# Fitting an antibody to the charged and nonpolar surfaces of ribosomal protein S25

Charged side chains need water or a polar partner, while hydrophobic ones favor snug burial. This site on 40S ribosomal protein S25 from Lotharella posed both problems at once, with glutamates and a lysine beside strands rich in isoleucine and aromatic rings.

The target sequence: MVSKKSTRKITNLNTTFSKKISNLSPMIKNDILKEIKLKKVFTSLSISCLLNIKHSIILHIIEKLMFEKHLILIQYSTKEKFYILINPDII

The starting antibody Fv: VH: QVQLQETGGGLVQPGGSMKISCVTSGFTFSRHAMSWVRQSPGKGLEWVAEILAPRAGSTTYYAPSVKGRFTVSRDDSQNMVYLQMNNLRAEDTGIYYCAQEDRYTGAFDYWGQGTTVTVSS VL: DIVLTQTPLTLPVSPGQRATISCRASQSVAIEFFNLLNWYQQKPGQPPKLLVHAATKLASGVPARFSGSGSGTDFTLTIHPVEPEDFATYYCQQDIRRPYTFGGGTKLEIK

Structure prediction before any mutation:
Amino acid sequence: MVSKKSTRKITNLNTTFSKKISNLSPMIKNDILKEIKLKKVFTSLSISCLLNIKHSIILHIIEKLMFEKHLILIQYSTKEKFYILINPDII
Amino acid sequence: QVQLQETGGGLVQPGGSMKISCVTSGFTFSRHAMSWVRQSPGKGLEWVAEILAPRAGSTTYYAPSVKGRFTVSRDDSQNMVYLQMNNLRAEDTGIYYCAQEDRYTGAFDYWGQGTTVTVSS
Amino acid sequence: DIVLTQTPLTLPVSPGQRATISCRASQSVAIEFFNLLNWYQQKPGQPPKLLVHAATKLASGVPARFSGSGSGTDFTLTIHPVEPEDFATYYCQQDIRRPYTFGGGTKLEIK
Repeated sequence: MVSKKSTRKITNLNTTFSKKISNLSPMIKNDILKEIKLKKVFTSLSISCLLNIKHSIILHIIEKLMFEKHLILIQYSTKEKFYILINPDII
Repeated sequence: QVQLQETGGGLVQPGGSMKISCVTSGFTFSRHAMSWVRQSPGKGLEWVAEILAPRAGSTTYYAPSVKGRFTVSRDDSQNMVYLQMNNLRAEDTGIYYCAQEDRYTGAFDYWGQGTTVTVSS
Repeated sequence: DIVLTQTPLTLPVSPGQRATISCRASQSVAIEFFNLLNWYQQKPGQPPKLLVHAATKLASGVPARFSGSGSGTDFTLTIHPVEPEDFATYYCQQDIRRPYTFGGGTKLEIK
């Protein structure tokens, strides 16, 4: 039962999720990056809803961009989390 | 409790080399970018170098005044940051701080006590 | 490079009064509504301590008598009321783009 793929938590699937992200269509990746560049300031849900892409995929790309210091996070409240693109020329 | 401690400063002649170190504890070092910032009476606070987390390939960035002469590096197994300084000049004299960058905002959240580097004949 | 100019260089005040410190940037440090301007406090023999990030957000543990304001190129740190432990040098700093740069400092002195 623990090996059921559909019920595993995201942390337990980190390696599998990373492999899925690396196999993501370049077109889909480019659409996400293009929208991030256009908005400059956004929420993860706003990108997910606009592009009709699974929210977990948006969050994974955002996390990578934050480690690369292309994005920062500023939080006004528990519901107002804004990602800010600080180096648009690099992505 | 976050702690940062710089070591390795001292007196060096112009054109010489020196390596300074920063040992860290109390936070998940491998998830943070780190910076070196120096302070002198003539120039005040000056950002020197930055090294990103291993997830970002430990990418390095340098202030124009030190690029080509200084190399920042990290050892995530020992929670350490290093600064190799070559071809030192009198204007490199100052107190060198290591600073932890906040994982989300990037602000210089925690600083060490500093180590003094003096470049003089 | 973005140059940050602080005024005044020295600010004499008495405890209980209001201190107002200015930082002016040579280029905008704003992205949309967010201003990437930080404030640090430094006492003699100590490293800088983060007080404010993103122009207005107090760092953890910083007393409410500190406040940051401003946008674009003009920023202010206000201390009211000034307490004896607040006599120190204050620096603004931008992190919108590398190289990250600091203001020249404002020394808050007892009057």

Structures and outcomes were all computed rather than measured, with each change judged by how a structure prediction model scored the interface. In each round, a script made replacements in the current lead, the best design so far. Antibody residues are marked VH or VL and numbered sequentially along each chain; unmarked residues belong to the target.

## The helix end and neighboring strands

Round 1 combined VH L52Q + VL I96F. The leucine had rested against E68 and K69, while the isoleucine had grazed I86. The pair was far inferior by the score. No reliable binding arrangement emerged, so neither replacement could be singled out.

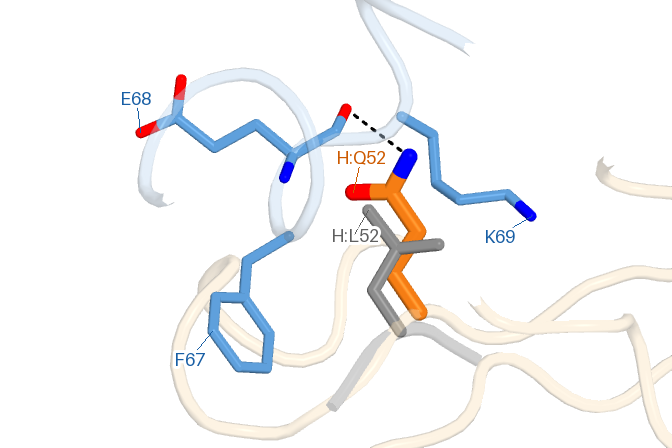
VH L52Q beside F67, E68 and K69, with the old side chain gray, the new one orange and target residues blue, as in all close-ups. The close-ups each come from a single predicted structure, whose polar contacts are dashed; the text follows the consensus of the predictions, so the two can differ.

Round 2 tried VH T105I + VL I31L + VL F34Y. VH T105 had brushed I72 and L73, VL I31 had met I84 and I86, and VL F34 had nestled among V41, I74, Y76, F82 and I84. The variant underperformed badly in silico and could not be placed with confidence. An added hydroxyl in hydrophobic surroundings was one possible cause.

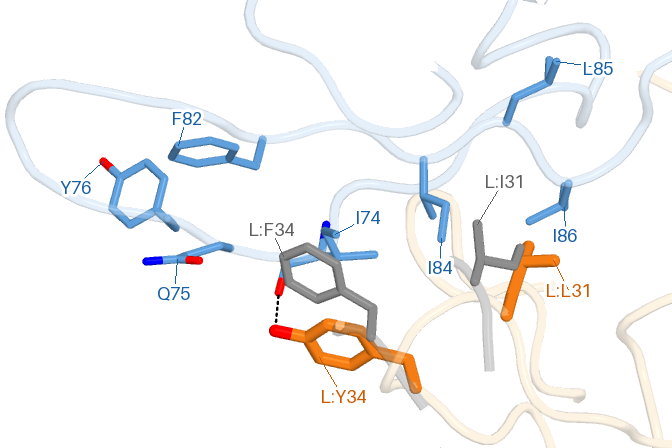
VL I31L + VL F34Y with I74, Q75, Y76, F82, I84, L85 and I86.

Round 3 brought VH R103P + VH Y104D + VL L36P. The arginine had skimmed M66, and the leucine had touched I72. The tyrosine had lain against M66 and L73, sharing a backbone hydrogen bond with the latter. Predicted binding was much weaker, with no dependable pose. Proline restricts the backbone, so either loop may have been distorted.

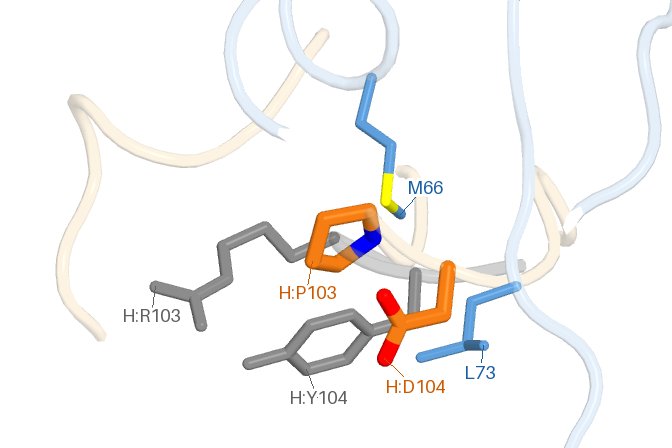
VH R103P + VH Y104D near M66 and L73, overlaid on the earlier pose.

Round 4 made only VL I31F, at the contact with I84 and I86. It proved far inferior by the score, and its placement was uncertain. The ring may have been too bulky for this position.

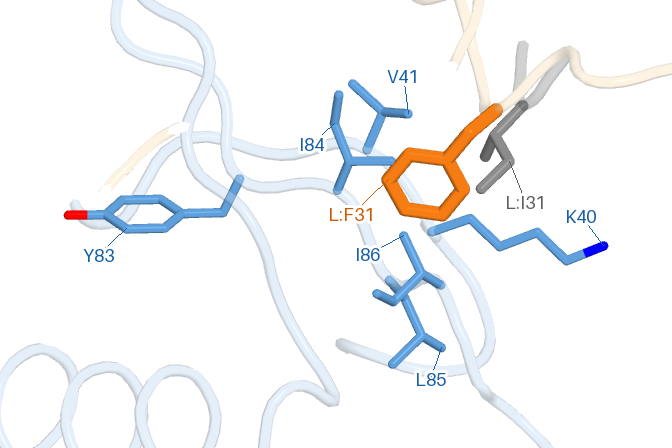
VL I31F overlaid on the earlier pose, with K40, V41, Y83, I84, L85 and I86.

Round 5 joined VH A33G + VH Y104F + VL L36F, changing, respectively, a faint contact with K69, the contacts with M66 and L73, and one with I72. The combination underperformed heavily in silico. Without a trustworthy complex, contacts could not explain why.

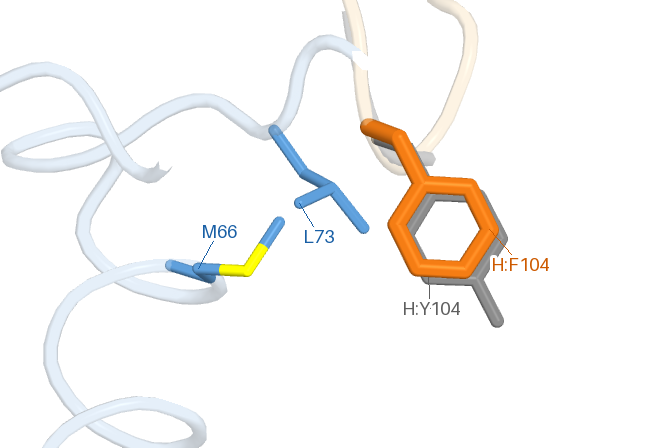
VH Y104F near M66 and L73, overlaid on the earlier pose.

Round 6 took VH Y104D alone, removing the ring that lay against M66 and L73. It outperformed the starting design in silico and became the current lead. Aspartate lost the M66 contact but kept both the packing and the backbone bond with L73, while VL Y100 gained a hydrogen bond to K69. The ring thus appeared dispensable, pointing to one or both prolines as the trouble in round 3.

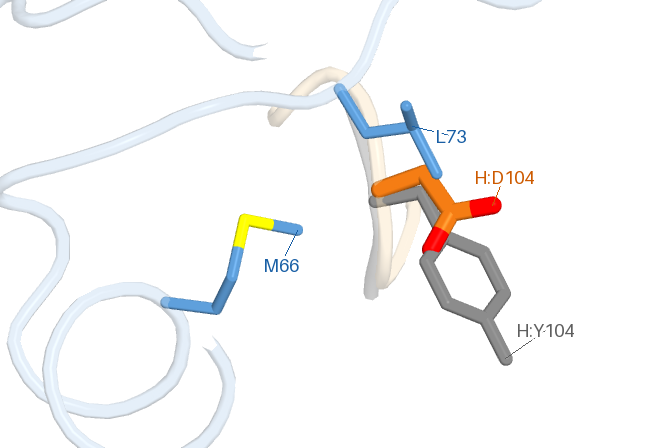
VH Y104D beside M66 and L73.

Round 7 reversed a charge with VH R55E, where arginine had formed a salt bridge with E63 and leaned on F67. The variant was predicted to bind more weakly. Glutamate still reached F67 but put a negative charge near E63, making repulsion the likely cost.

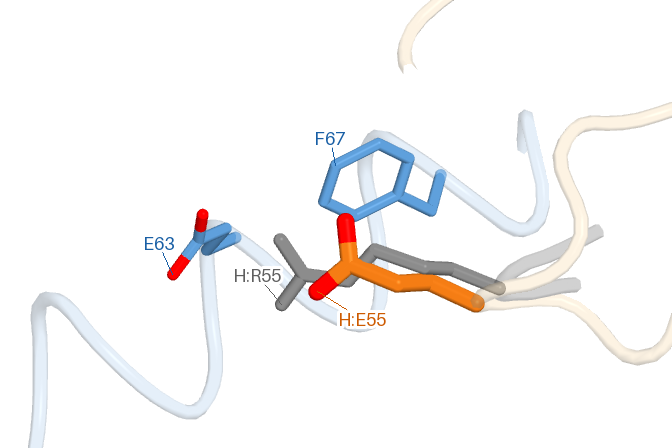
VH R55E beside E63 and F67.

## The light chain over I72, I84 and I86

Round 8 introduced VL I31N + VL F34L + VL I96W. VL I31 had contacted I84 and I86, VL F34 had spanned the patch around V41 and F82, and VL I96 had only just reached I86. The result was inferior by the score. Asparagine hydrogen-bonded to the L85 backbone, leucine met I72 and I84, and tryptophan covered I86. These gains perhaps failed to repay the lost aromatic coverage and the lost contacts of VL E32 and VL L36.

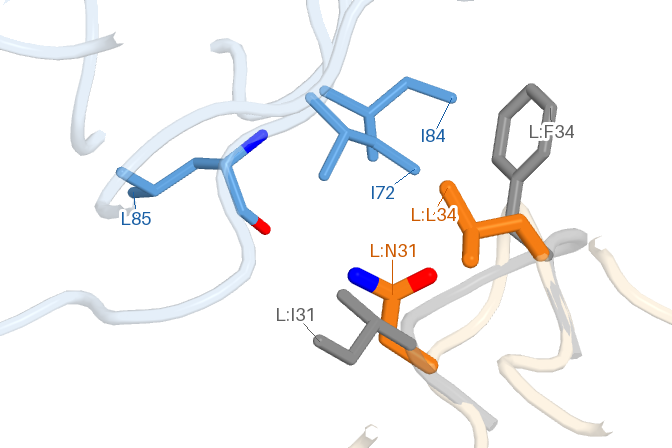
VL I31N + VL F34L with I72, I84 and L85, the old binder overlaid on the new pose.

Round 9 shortened the side chain facing I84 and I86 through VL I31V. Predicted binding was essentially unchanged, and the current lead stayed. Valine retained only I84, suggesting that reaching I86 from here mattered little.

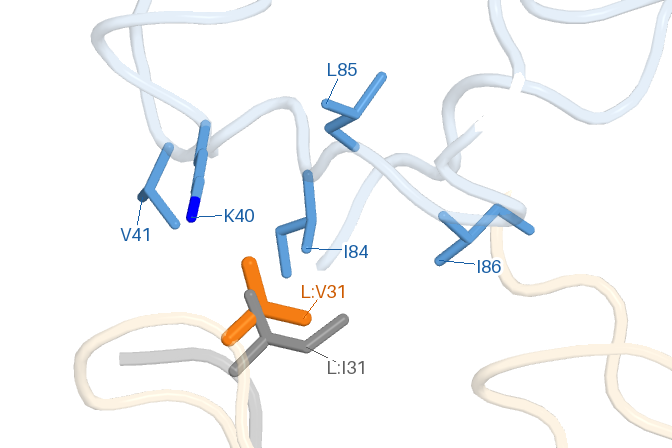
VL I31V with K40, V41, I84, L85 and I86.

Round 10 tested VL I31V + VL D95F, pairing that same trim with the replacement of an aspartate that had no consistent target contact. This design was far superior by the score, and both replacements were kept. VL F95 settled against I72, and VL V31 against K40, V41 and I84. Backbone hydrogen bonds appeared between VL I96 and N87 and between VH D102 and K69. K69 also lost its bonds to VH E50 and VL Y100, along with its like-charged neighbor VL R98. Since valine alone had been neutral, exchanging a charge for a hydrophobic ring probably drove the gain, though the two may have cooperated.

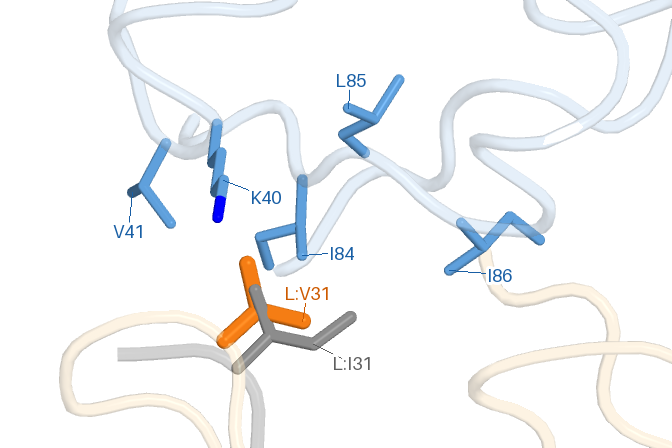
VL I31V in the paired variant, with K40, V41, I84, L85 and I86.

Round 11 enlarged the ring against I72 with VL F95W. Predicted binding became far weaker. Tryptophan still touched I72, so the contacts left the drop unexplained; a poorer fit for the larger ring was plausible.

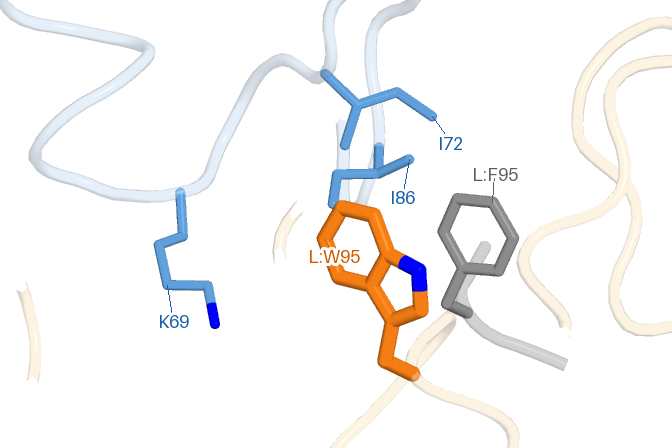
VL F95W with K69, I72 and I86.

## The heavy chain around F67 and E68

Round 12 placed VH L52P at the contact with E68 and K69. It underperformed the current lead severely in silico, yielding no credible pose. Together with round 1, this suggested that leucine's shape mattered, although proline could also have bent the loop.

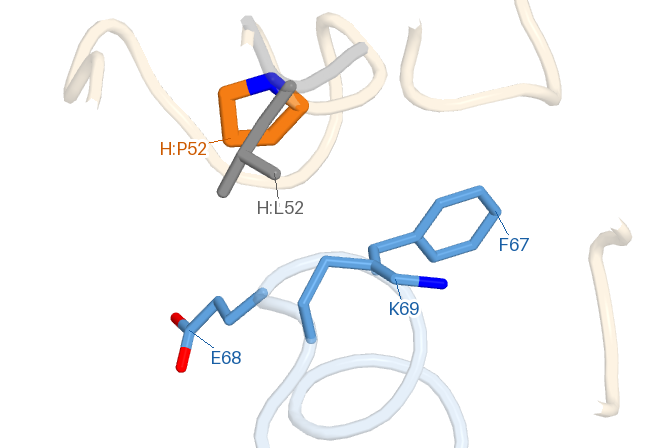
VH L52P beside F67, E68 and K69.

Round 13 combined VH A33Y + VH R55S + VH A56L. VH A33 had lightly touched K69, VH R55 had engaged E63 and F67, and VH A56 had sat against F67 and E68. By the score, the variant was greatly inferior, and its position was unresolved. Enlarging two closely placed alanines may have crowded the interface.

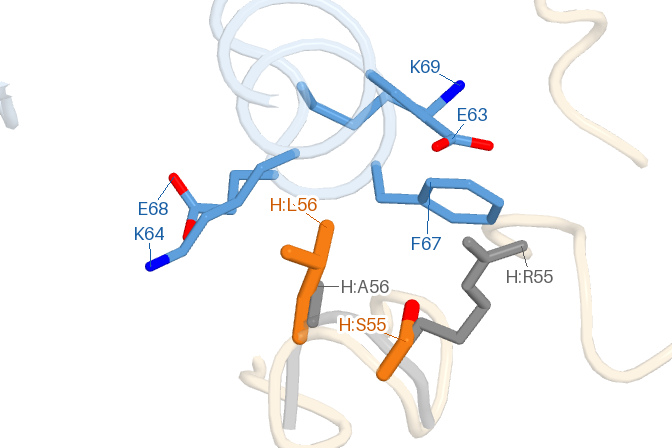
VH R55S + VH A56L overlaid on the earlier pose, with E63, K64, F67, E68 and K69.

## The aromatic patch and the charged contacts

Round 14 made VL F34V + VL L36V + VL K57L. The phenylalanine had contacted V41, I74, Y76, F82 and I84, and the leucine I72 and I84. The lysine had lain along Y76 and hydrogen-bonded to the Q75 backbone. The design was predicted to bind more tightly and became the current lead.

VL V34 kept V41 and I84, VL V36 made only glancing contacts, and VL L57 stayed on Y76. VL F95 left I72, but VL F33 now reached V41 and F82, and VH T105 reached I74. Smaller side chains may have let their neighbors settle in, though no replacement was tested separately.

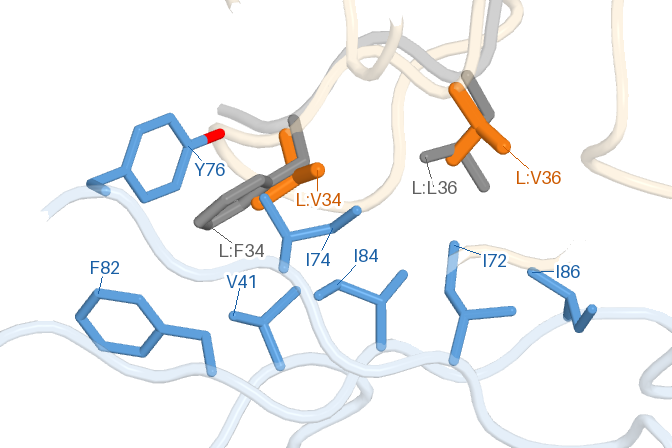
VL F34V + VL L36V with V41, I72, I74, Y76, F82, I84 and I86.

Round 15 paired VH R31S + VL F33W. The arginine had bridged to E63 and touched F67; the phenylalanine had met V41 and F82. The variant was about level by the score and was not adopted. Serine lost the salt bridge and scarcely reached F67, while tryptophan added Y76. Either the effects canceled or both were small.

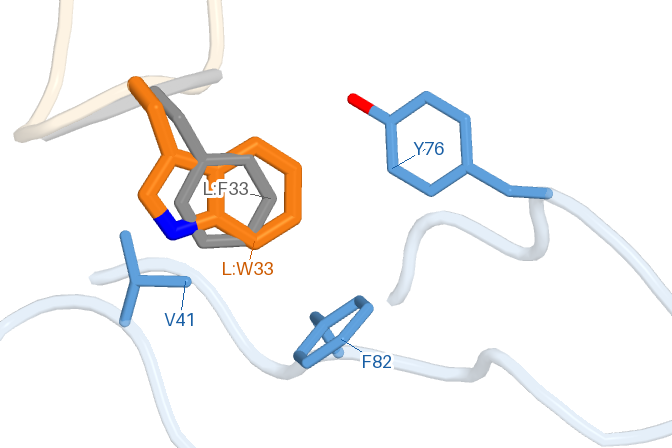
VL F33W with V41, Y76 and F82.

Round 16 applied VH R55M to the other arginine contacting E63 and F67. It performed comparably in silico, leaving the current lead in place. Methionine preserved the F67 contact without the salt bridge, and VL F95 regained I72. Read alongside round 7, this implied that positive charge was optional here, while negative charge was costly.

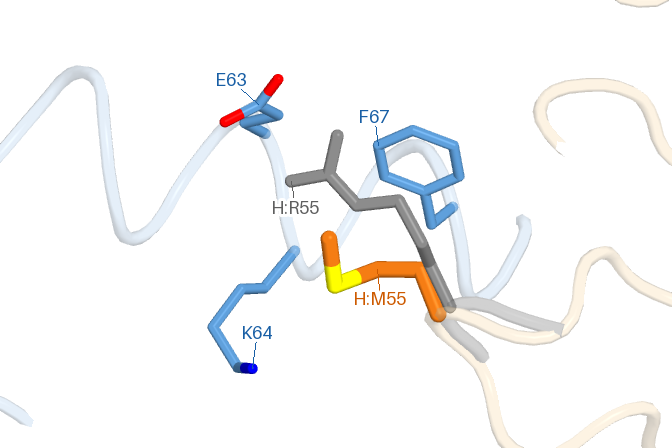
VH R55M beside E63, K64 and F67.

Round 17 tried VH E101Y + VL V36E. The glutamate had lain against K69 in a salt bridge, and the valine had skirted I72, I84 and I86. Binding was predicted to be far weaker, with no convincing arrangement. Removing the lysine's partner or putting a charge beside isoleucines could each have been responsible.

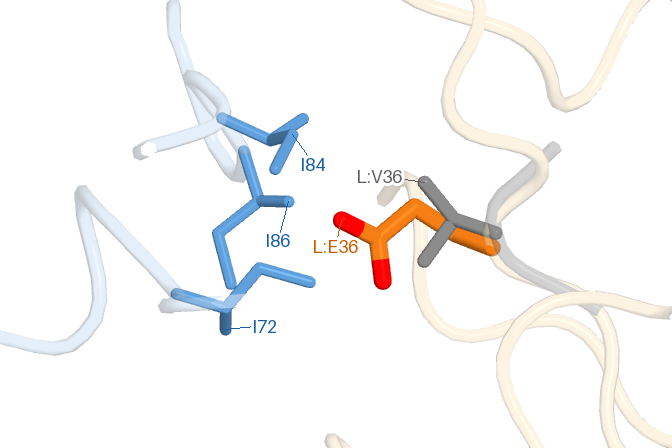
VL V36E near I72, I84 and I86, overlaid on the earlier pose.

## The whole interface

The best design came from round 14 and was far superior to the start by the score, with a confidently predicted interface. It carried VH Y104D + VL I31V + VL F34V + VL L36V + VL K57L + VL D95F.

Its sequence: VH: QVQLQETGGGLVQPGGSMKISCVTSGFTFSRHAMSWVRQSPGKGLEWVAEILAPRAGSTTYYAPSVKGRFTVSRDDSQNMVYLQMNNLRAEDTGIYYCAQEDRDTGAFDYWGQGTTVTVSS VL: DIVLTQTPLTLPVSPGQRATISCRASQSVAVEFVNVLNWYQQKPGQPPKLLVHAATLLASGVPARFSGSGSGTDFTLTIHPVEPEDFATYYCQQFIRRPYTFGGGTKLEIK

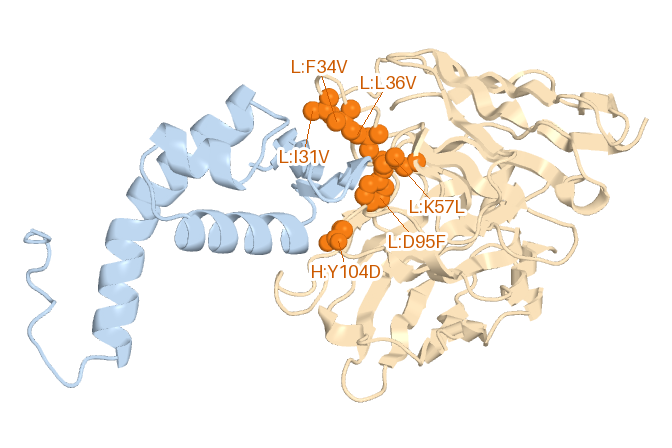
The final complex, with the target pale blue, the binder pale orange and side chains changed from the start as orange spheres.

On the heavy chain, the predictions favored leucine at VH 52 against E68 and K69, and aspartate over tyrosine at VH 104, whose backbone bonded to L73. The best design also kept glutamate at VH 101 opposite K69 and small residues at VH 33 and VH 56, though these were only varied in combinations. Either arginine or methionine served at VH 55 against F67.

On the light chain, the predictions favored hydrophobic side chains of the proper size: phenylalanine at VL 95, valine or isoleucine at VL 31 and, as a group, valines at VL 34 and VL 36 with leucine at VL 57. An aromatic ring at VL 33 covered V41 and F82, while VL I96, VL R98 and VL Y100 hydrogen-bonded to N87.

The predictions argued against oversized rings at VL 31 and VL 95, proline at VH 52, negative charge facing E63 and, less certainly, charge beside the target's isoleucines.